Engineer: The target is a GST N-terminal domain-containing protein from Oikopleura dioica.

Target sequence: MSRSKLLLYGSASSSAARRVRAVLIYKNIEFEEIMIDIAKGDAKYKALVNPMGMVPAVKFPQSDSVLFESLPIMELINELYREKPILPKDPYELARCRQITEIVNSGMFQKPSIFKV

Starting nanobody, numbered sequentially like the target: QVQLVESGGGLVQAGGSLRLSCAASGSTVSTYNMGWYRQAPGKQRELVAAILTSGKLFYADSVKGRFTISRDNAKNTVYLQMNSLKPGDTAVYYCNLIRFGPYYTTWYWGQGTQVTVSS

In silico complex, binder last:
């Protein structure tokens, strides 16, 4: 049986979905995108895929799970498709990238001297 | 461990009917959103019908009015009644159970049952 393609549930208007799409294109990963109208909502999407109704969500070919949230999605893509890395391999630098990402995602900013990216 | 076993597939002439069954174990069918999907050779798996915990139903446009999804809680089984079958309904039919988590959704699948509709 041929493997299914990676499925990206996305939207043209979502910056988070655009970031995942950009990573997939950058890494030359074959994928199919399913467009979700997040402005109107999509009851079928919420009932069968993501109860929060948000995008992006990704179904990886080797998994029966659909993963939510752009940052975990991009990290998993980076781990599963190792060409053209998007994160540093040095553990100290990686921790700094993740720390800054968490502050941006939470809407909190700290003094720049705490983060050396 | 969630297990789903489909049955009731077979060969049928166009215009005929079949009833598919999905017996579940390791879970209670009334507490999860469940559905039937189908996959024809060389195509992506597509939704046919779904039954939500609320009792709300979804159908693909291509089967609406011909197929009926239902649930029997006492038998822990979900059914797909397929009427007025067409050659285009030929596919492997999969039962699906959906478990939501805070960061991901897990889809559980049965092994599938073949439905072949001859002209």
């Amino acid at each position: 049986m041929s493997r299914s393609k990676l499925l990206l549930y996305g939207s043209a208007s979502s910056s988070a979905a655009r970031r995942v799409r950009a990573v997939l294109i950058y890494k030359n990963i074959e994928f199919e995108e399913i467009m979700i109208d997040i402005a109107k909502g999509d009851a079928k999407y919420k009932a069968l895929v993501n109860p929060m109704g948000m995008v992006p969500a990704v179904k990886f070919p080797q998994s029966d799970s659909v993963l939510f949230e752009s940052l975990p999605i991009m990290e998993l893509i980076n781990e599963l498709y190792r060409e053209k890395p998007i994160l540093p391999k040095d553990p100290y630098e990686l921790a700094r990238c993740r720390q800054i990402t968490e502050i941006v995602n939470s809407g909190m900013f700290q003094k720049p001297s705490i983060f050396k990216v | 461990q969630v297990q789903l076993v489909e049955s009731g597939g077979g060969l049928v002439q166009a215009g005929g009917s079949l009833r598919l069954s999905c017996a579940a174990s390791g879970s209670t069918v009334s507490t999860y959103n469940m559905g039937w999907y189908r996959q024809a050779p060389g195509k992506q798996r597509e939704l046919v019908a779904a039954i939500l915990t609320s009792g709300k139903l979804f159908y693909a446009d291509s089967v609406k009015g011909r197929f009926t999804i239902s649930r029997d809680n006492a038998k822990n089984t979900v059914y797909l009644q397929m009427n007025s079958l067409k050659p285009g309904d030929t596919a492997v039919y999969y039962c699906n159970l959906i478990r939501f988590g805070p960061y991901y959704t897990t889809w559980y699948w049965g092994q599938g049952t073949q439905v072949t509709v001859s002209s």

Analyst: All structures and binding effects here are computed, judged from modelled interfaces rather than measured.

Engineer: What do L52W, I98L, T105L and W107K do to the nanobody?

Analyst: The variant ranks far worse and cannot be placed reliably on the target. In the parent, W107 of CDR3 lies against target V49, K59 and V66, while T105 hydrogen-bonds to the target's V49 backbone. Lysine lacks the broad ring and leucine the hydroxyl, so either could hurt, but four simultaneous mutations obscure the cause.

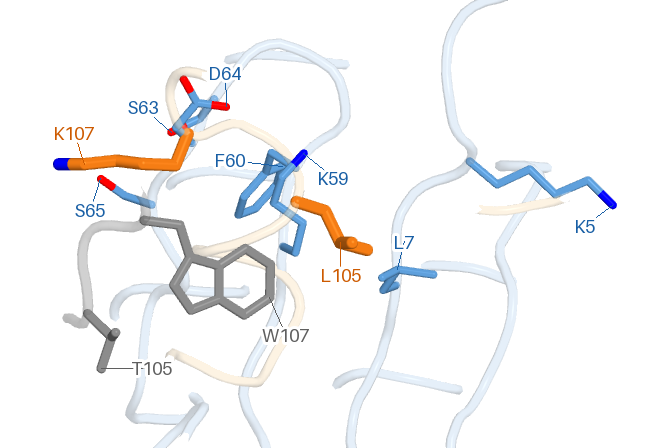
T105L and W107K overlaid on the parent's pose near target K59, D64 and S65, with old side chains gray, new ones orange and target residues blue. Throughout, dashed lines are the polar contacts of just the one model drawn; a bond that most other predictions lack is treated as absent in the text.

Engineer: What about A50E, F58Y and Y103W?

Analyst: Predicted binding is greatly reduced, with no dependable pose. The parent's small A50, in CDR2, sits against target L48. Glutamate would push a charge toward that hydrophobic side chain, a plausible problem, though the two aromatic swaps may contribute.

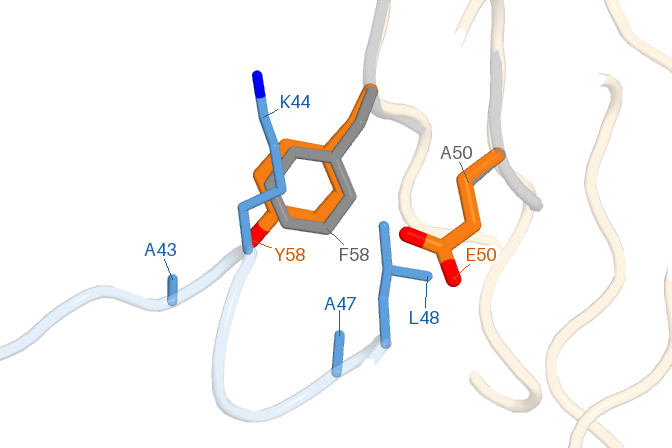
F58Y and A50E overlaid on the parent's pose beside target A43, K44, A47 and L48.

Engineer: And L52D, F58L and Y103R?

Analyst: This ranks worse. Binder L52 rests on target A47, whereas aspartate finds no lasting partner, perhaps because charge suits that methyl group poorly. L58 keeps target K44 but loses A43, and R103 retains the backbone hydrogen bond with target F68. The framework's Q44 also loses its bond to target E32.

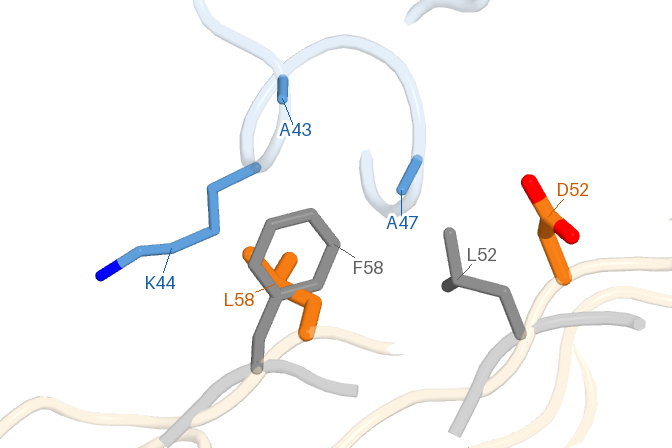
F58L and L52D beside target A43, K44 and A47.

Engineer: Suppose Y103R is paired with Y104V.

Analyst: Predicted binding is improved, and this becomes the parent. R103 keeps the backbone bond with target F68. V104 gives up tyrosine's contact with target L67 and only grazes S65, V66 and F68. The contacts don't explain the gain, although valine's preference for extended backbone might suit pairing with this target strand.

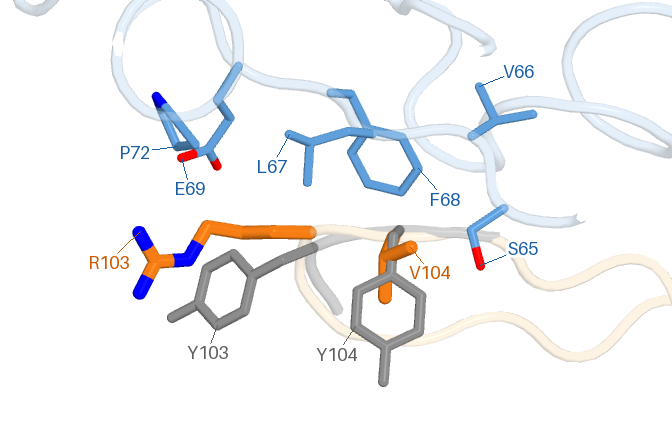
Y103R and Y104V beside target S65 through E69.

Engineer: From there, what about F58L, R99K, R103G and V104Y?

Analyst: It ranks about level, so the parent stays. Y104 regains target L67, and G103 bonds to target F68 without any side chain. L58 holds only target K44, and position 99 still has no steady partner. Binder Y59 gains a backbone bond to target K44 and W107 gains contact with target V49, without net benefit.

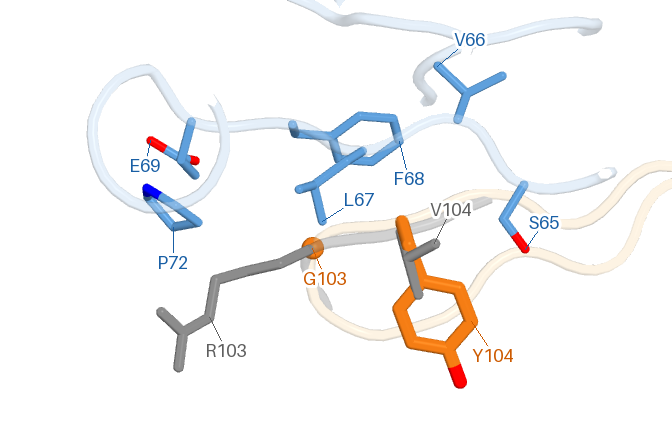
R103G and V104Y beside target S65 through E69.

Engineer: How do N33H, F58L, I98A and R103G fare?

Analyst: They rank far worse, leaving the pose uncertain. F58L and R103G were just tolerated, so suspicion falls on the other two. Histidine may not reproduce the hydrogen bond from CDR1's N33 to the target's A47 backbone, and alanine offers target L48 less surface than I98 does.

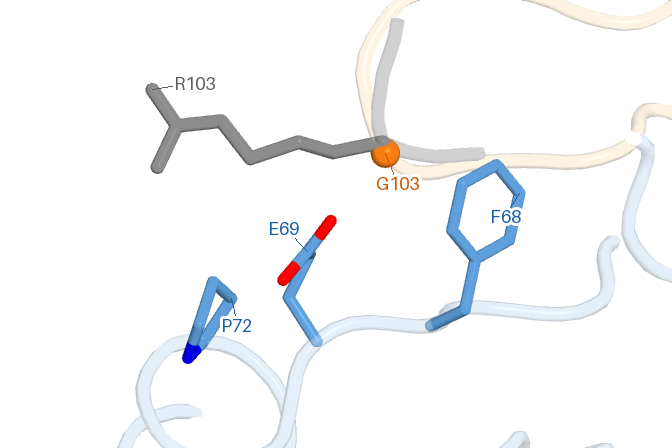
R103G near target F68, E69 and P72.

Engineer: What happens with F58L and T106R?

Analyst: Predicted binding is essentially unchanged. L58 contacts target K44 but not A43, and binder Y59 again gains its backbone bond to that lysine. Arginine could complement the target's acidic D64, but like threonine it merely brushes D64 and S65 here.

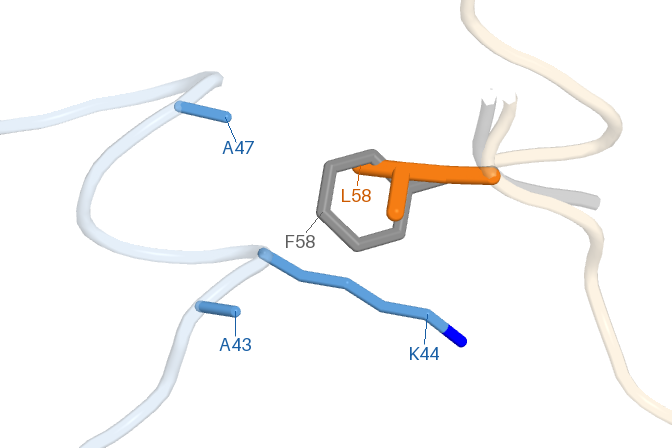
F58L beside target A43, K44 and A47.

Engineer: And T28S with N96M?

Analyst: The ranking holds steady. Neither position 28 in CDR1 nor 96 at the base of CDR3 touches the target consistently, before or after, which fits the lack of effect.

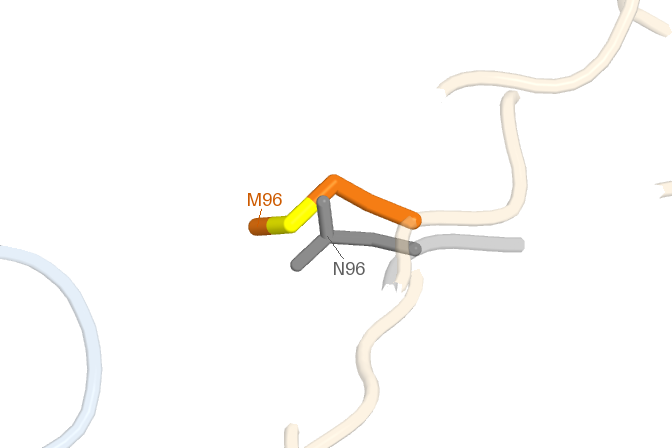
N96M, with no target residue close enough to be drawn.

Engineer: What about S54D with I98P?

Analyst: Again, predicted binding hardly moves. Position 54 has no stable contact either way, and proline's nonpolar ring takes over isoleucine's contact with target L48. Binder F100 also reaches that leucine and W107 meets target V49, but the parent stays.

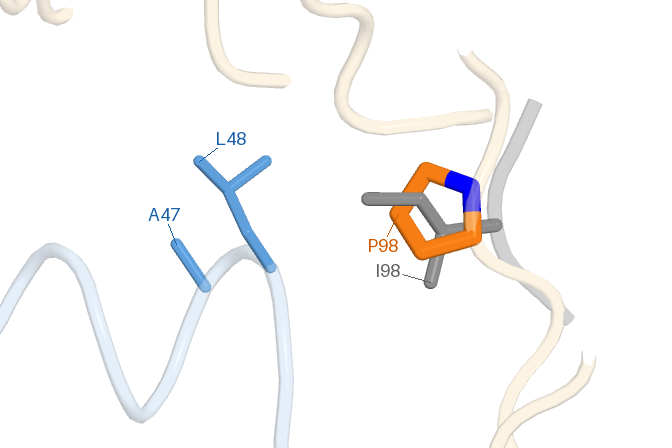
I98P beside target A47 and L48.

Engineer: Next are N33W, L52M, K56M and I98L.

Analyst: That variant ranks far worse, and its position on the target is unresolved. The parent's N33 and L52 both meet target A47, K56 skims target A43, and I98 touches target L48. A bulky tryptophan replacing the small hydrogen-bonding asparagine could crowd this helix, though nothing isolates it.

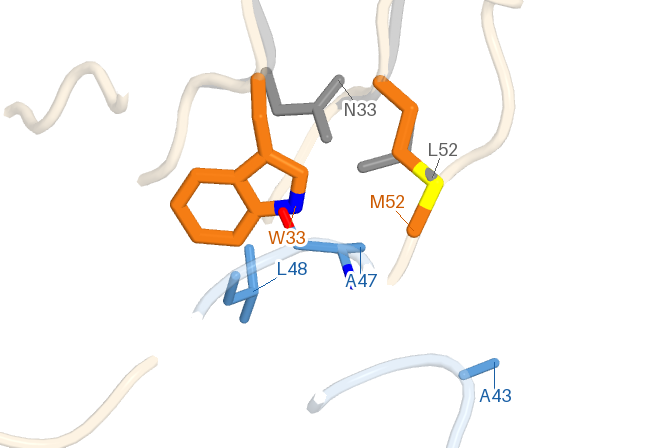
N33W and L52M overlaid on the parent's pose near target A43, A47 and L48.

Engineer: What if Y32H joins F58L and T106R?

Analyst: Predicted binding stays about the same, as it does for that pair without Y32H. Neither tyrosine nor histidine at 32 engages the target steadily. L58 keeps target K44, R106 remains peripheral, and binder F100 loses target A47 at no evident cost.

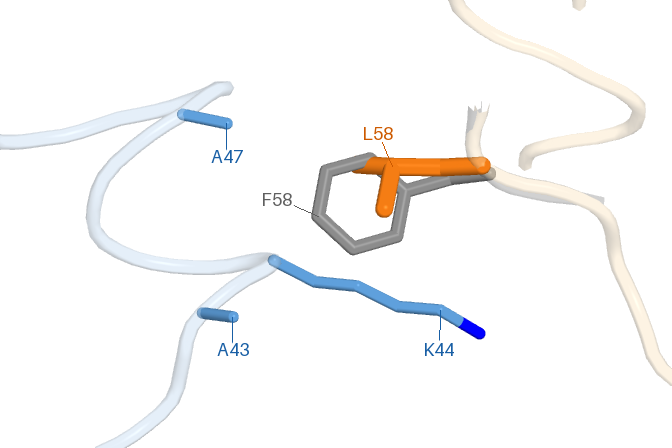
F58L next to target A43, K44 and A47.

Engineer: How about F58L, I98A, G101H and V104Y?

Analyst: The combination ranks worse. L58 touches target A43 and K44, Y104 recovers target L67, and both mutations were tolerated earlier. A98 still meets target L48, now joined by binder F100, while H101 loses glycine's slight contact with target F68. A smaller side chain at 98 or lost flexibility at 101 might be responsible.

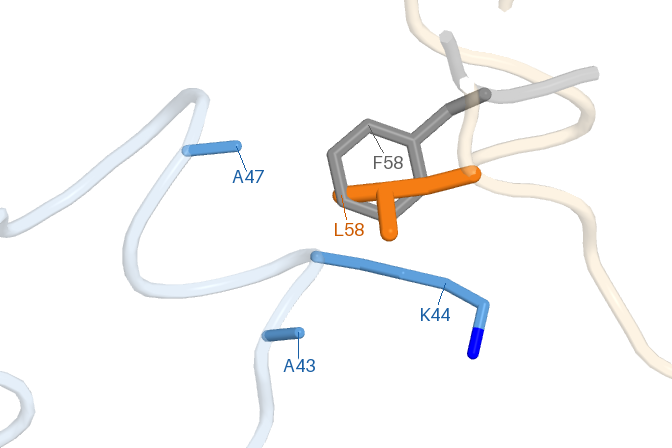
F58L with target A43, K44 and A47.

Engineer: And N33V, F100M, P102I and R103N?

Analyst: Predicted binding is sharply reduced, and no trustworthy pose emerges. Valine cannot make N33's side-chain hydrogen bond, and methionine replaces the F100 ring that lies against target A47 and P51. Losing P102, which lightly touches target F68, may also loosen CDR3. Their individual effects can't be separated.

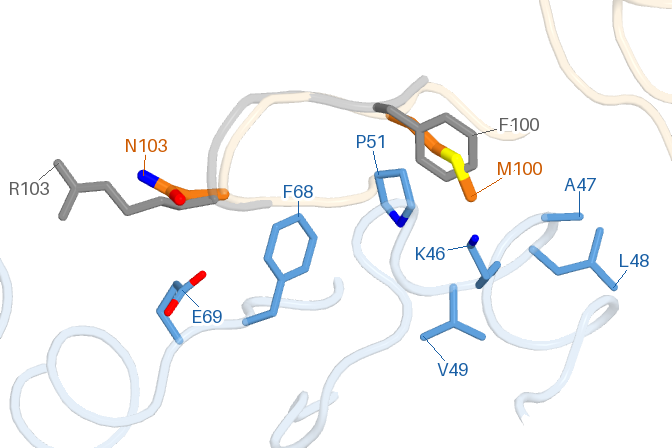
F100M and R103N near target A47, P51, F68 and E69.

Engineer: What do N96M, I98P and T106R do together?

Analyst: They rank better and give the new parent. M96 now reaches target L48 alongside P98, R106 settles against target D64, and W107 gains target V49. Each mutation appeared earlier in a neutral variant, so they may cooperate: proline could shape CDR3 so that methionine helps enclose the target's leucine.

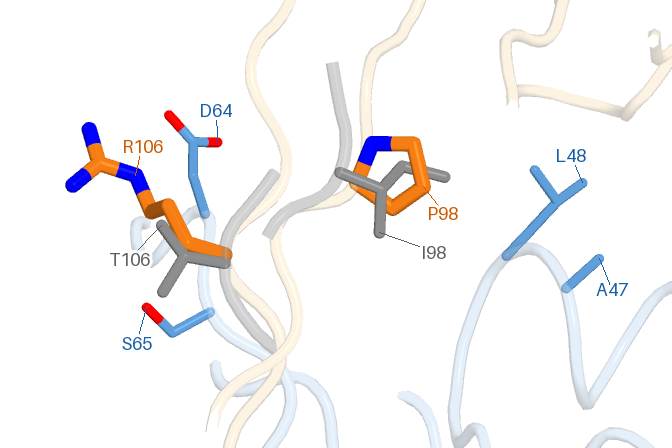
I98P and T106R beside target A47, L48, D64 and S65.

Engineer: On that parent, what about L52S and R103L?

Analyst: The result ranks far worse, with no reliable placement. Serine would remove much of L52's nonpolar cover over target A47. Leucine at 103 could still make the backbone bond with target F68, but it replaces an arginine that now lies against the target's acidic E69. Either change could matter.

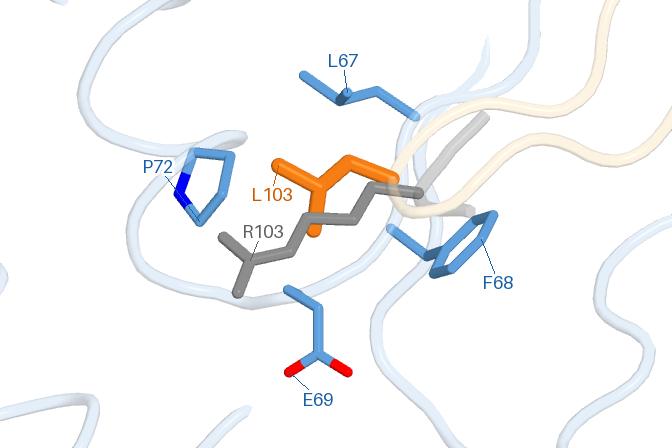
R103L near target L67, F68, E69 and P72.

Engineer: And M96N with W107R?

Analyst: Predicted binding is heavily reduced, and the pose becomes uncertain. Reverting M96 would forfeit its contact with target L48, but earlier parents managed with asparagine, so W107R is the likelier cause. Tryptophan hydrogen-bonds to the target's L48 backbone while covering V49, K59 and V66. Arginine would fill that space differently and bring positive charge near target K59.

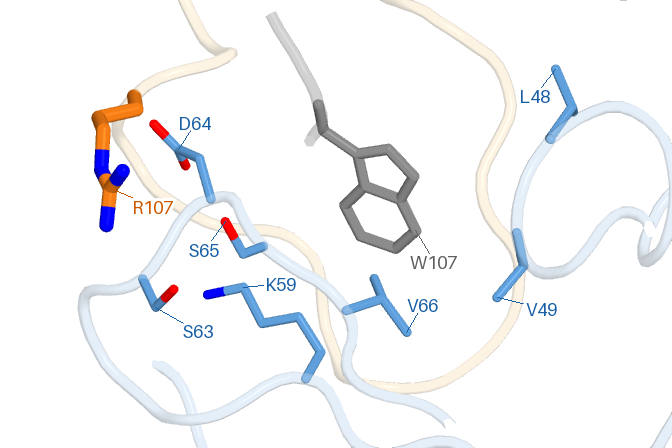
W107R overlaid on the parent's pose among target L48, V49, K59, D64 and V66.

Engineer: What about S54D, L57T, F58L and R103G?

Analyst: This variant ranks better and is carried forward. Positions 54 and 57 make no steady contact, before or after. L58 keeps target A43 and K44, while G103 loses target E69 but preserves the backbone bond with F68. Binder Y37 gains contact with target L48, and Y59 gains its backbone bond to target K44. A closer fit along the helix may explain the gain, though no single mutation can be credited.

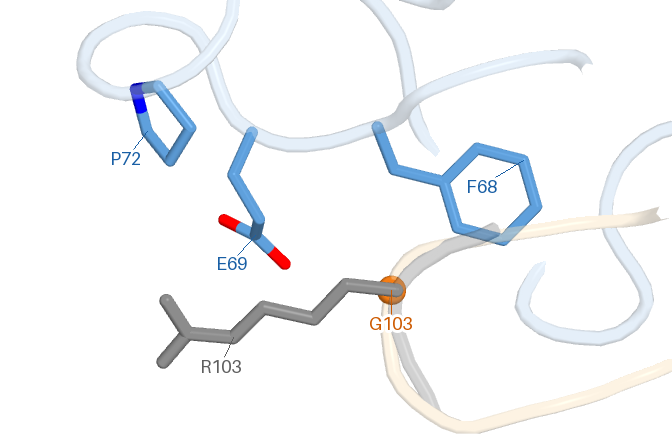
R103G beside target F68, E69 and P72.

Engineer: Which design is best overall?

Analyst: That last variant, which ranks far better than the start and has a confidently predicted interface. It carries S54D, L57T, F58L, N96M, I98P, Y103G, Y104V and T106R.

Final sequence: QVQLVESGGGLVQAGGSLRLSCAASGSTVSTYNMGWYRQAPGKQRELVAAILTDGKTLYADSVKGRFTISRDNAKNTVYLQMNSLKPGDTAVYYCMLPRFGPGVTRWYWGQGTQVTVSS

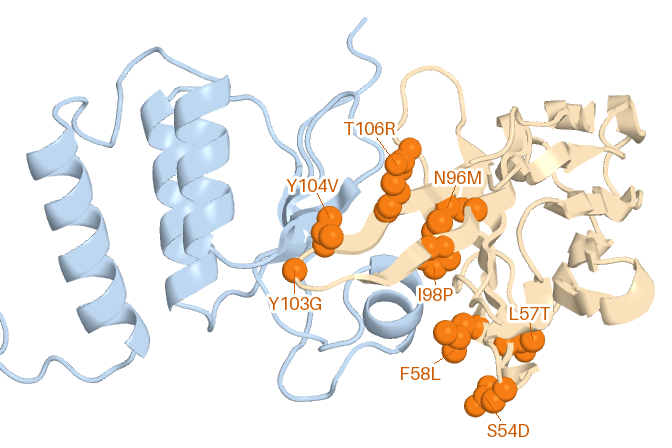
The whole final complex, target pale blue and binder pale orange, with side chains that differ from the start as orange spheres.

Engineer: So what does this target want from a binder?

Analyst: The predictions favor a hydrophobic cradle around the target's helical L48, built from binder Y37, L47, A50, M96, P98 and F100. Along the same helix, they favor leucine at binder 52 against target A47, asparagine at 33 bonding to that alanine's backbone, and leucine or phenylalanine at 58 against target A43 and K44.

They also favor CDR3 pairing like a strand with the target: binder 103, 105 and 107 make backbone bonds with target F68, V66 and D64, respectively. Position 103 can do this as tyrosine, arginine or glycine. Side chains appear to matter more at T105, which also bonds to the target's V49 backbone, and at W107, whose ring spans target V49, K59 and V66.

The predictions argue against charge at binder 50 or 107, alanine at 98, and replacing N33 or L52. Every such variant ranks worse, but each carries other mutations too, so these cautions remain inferences.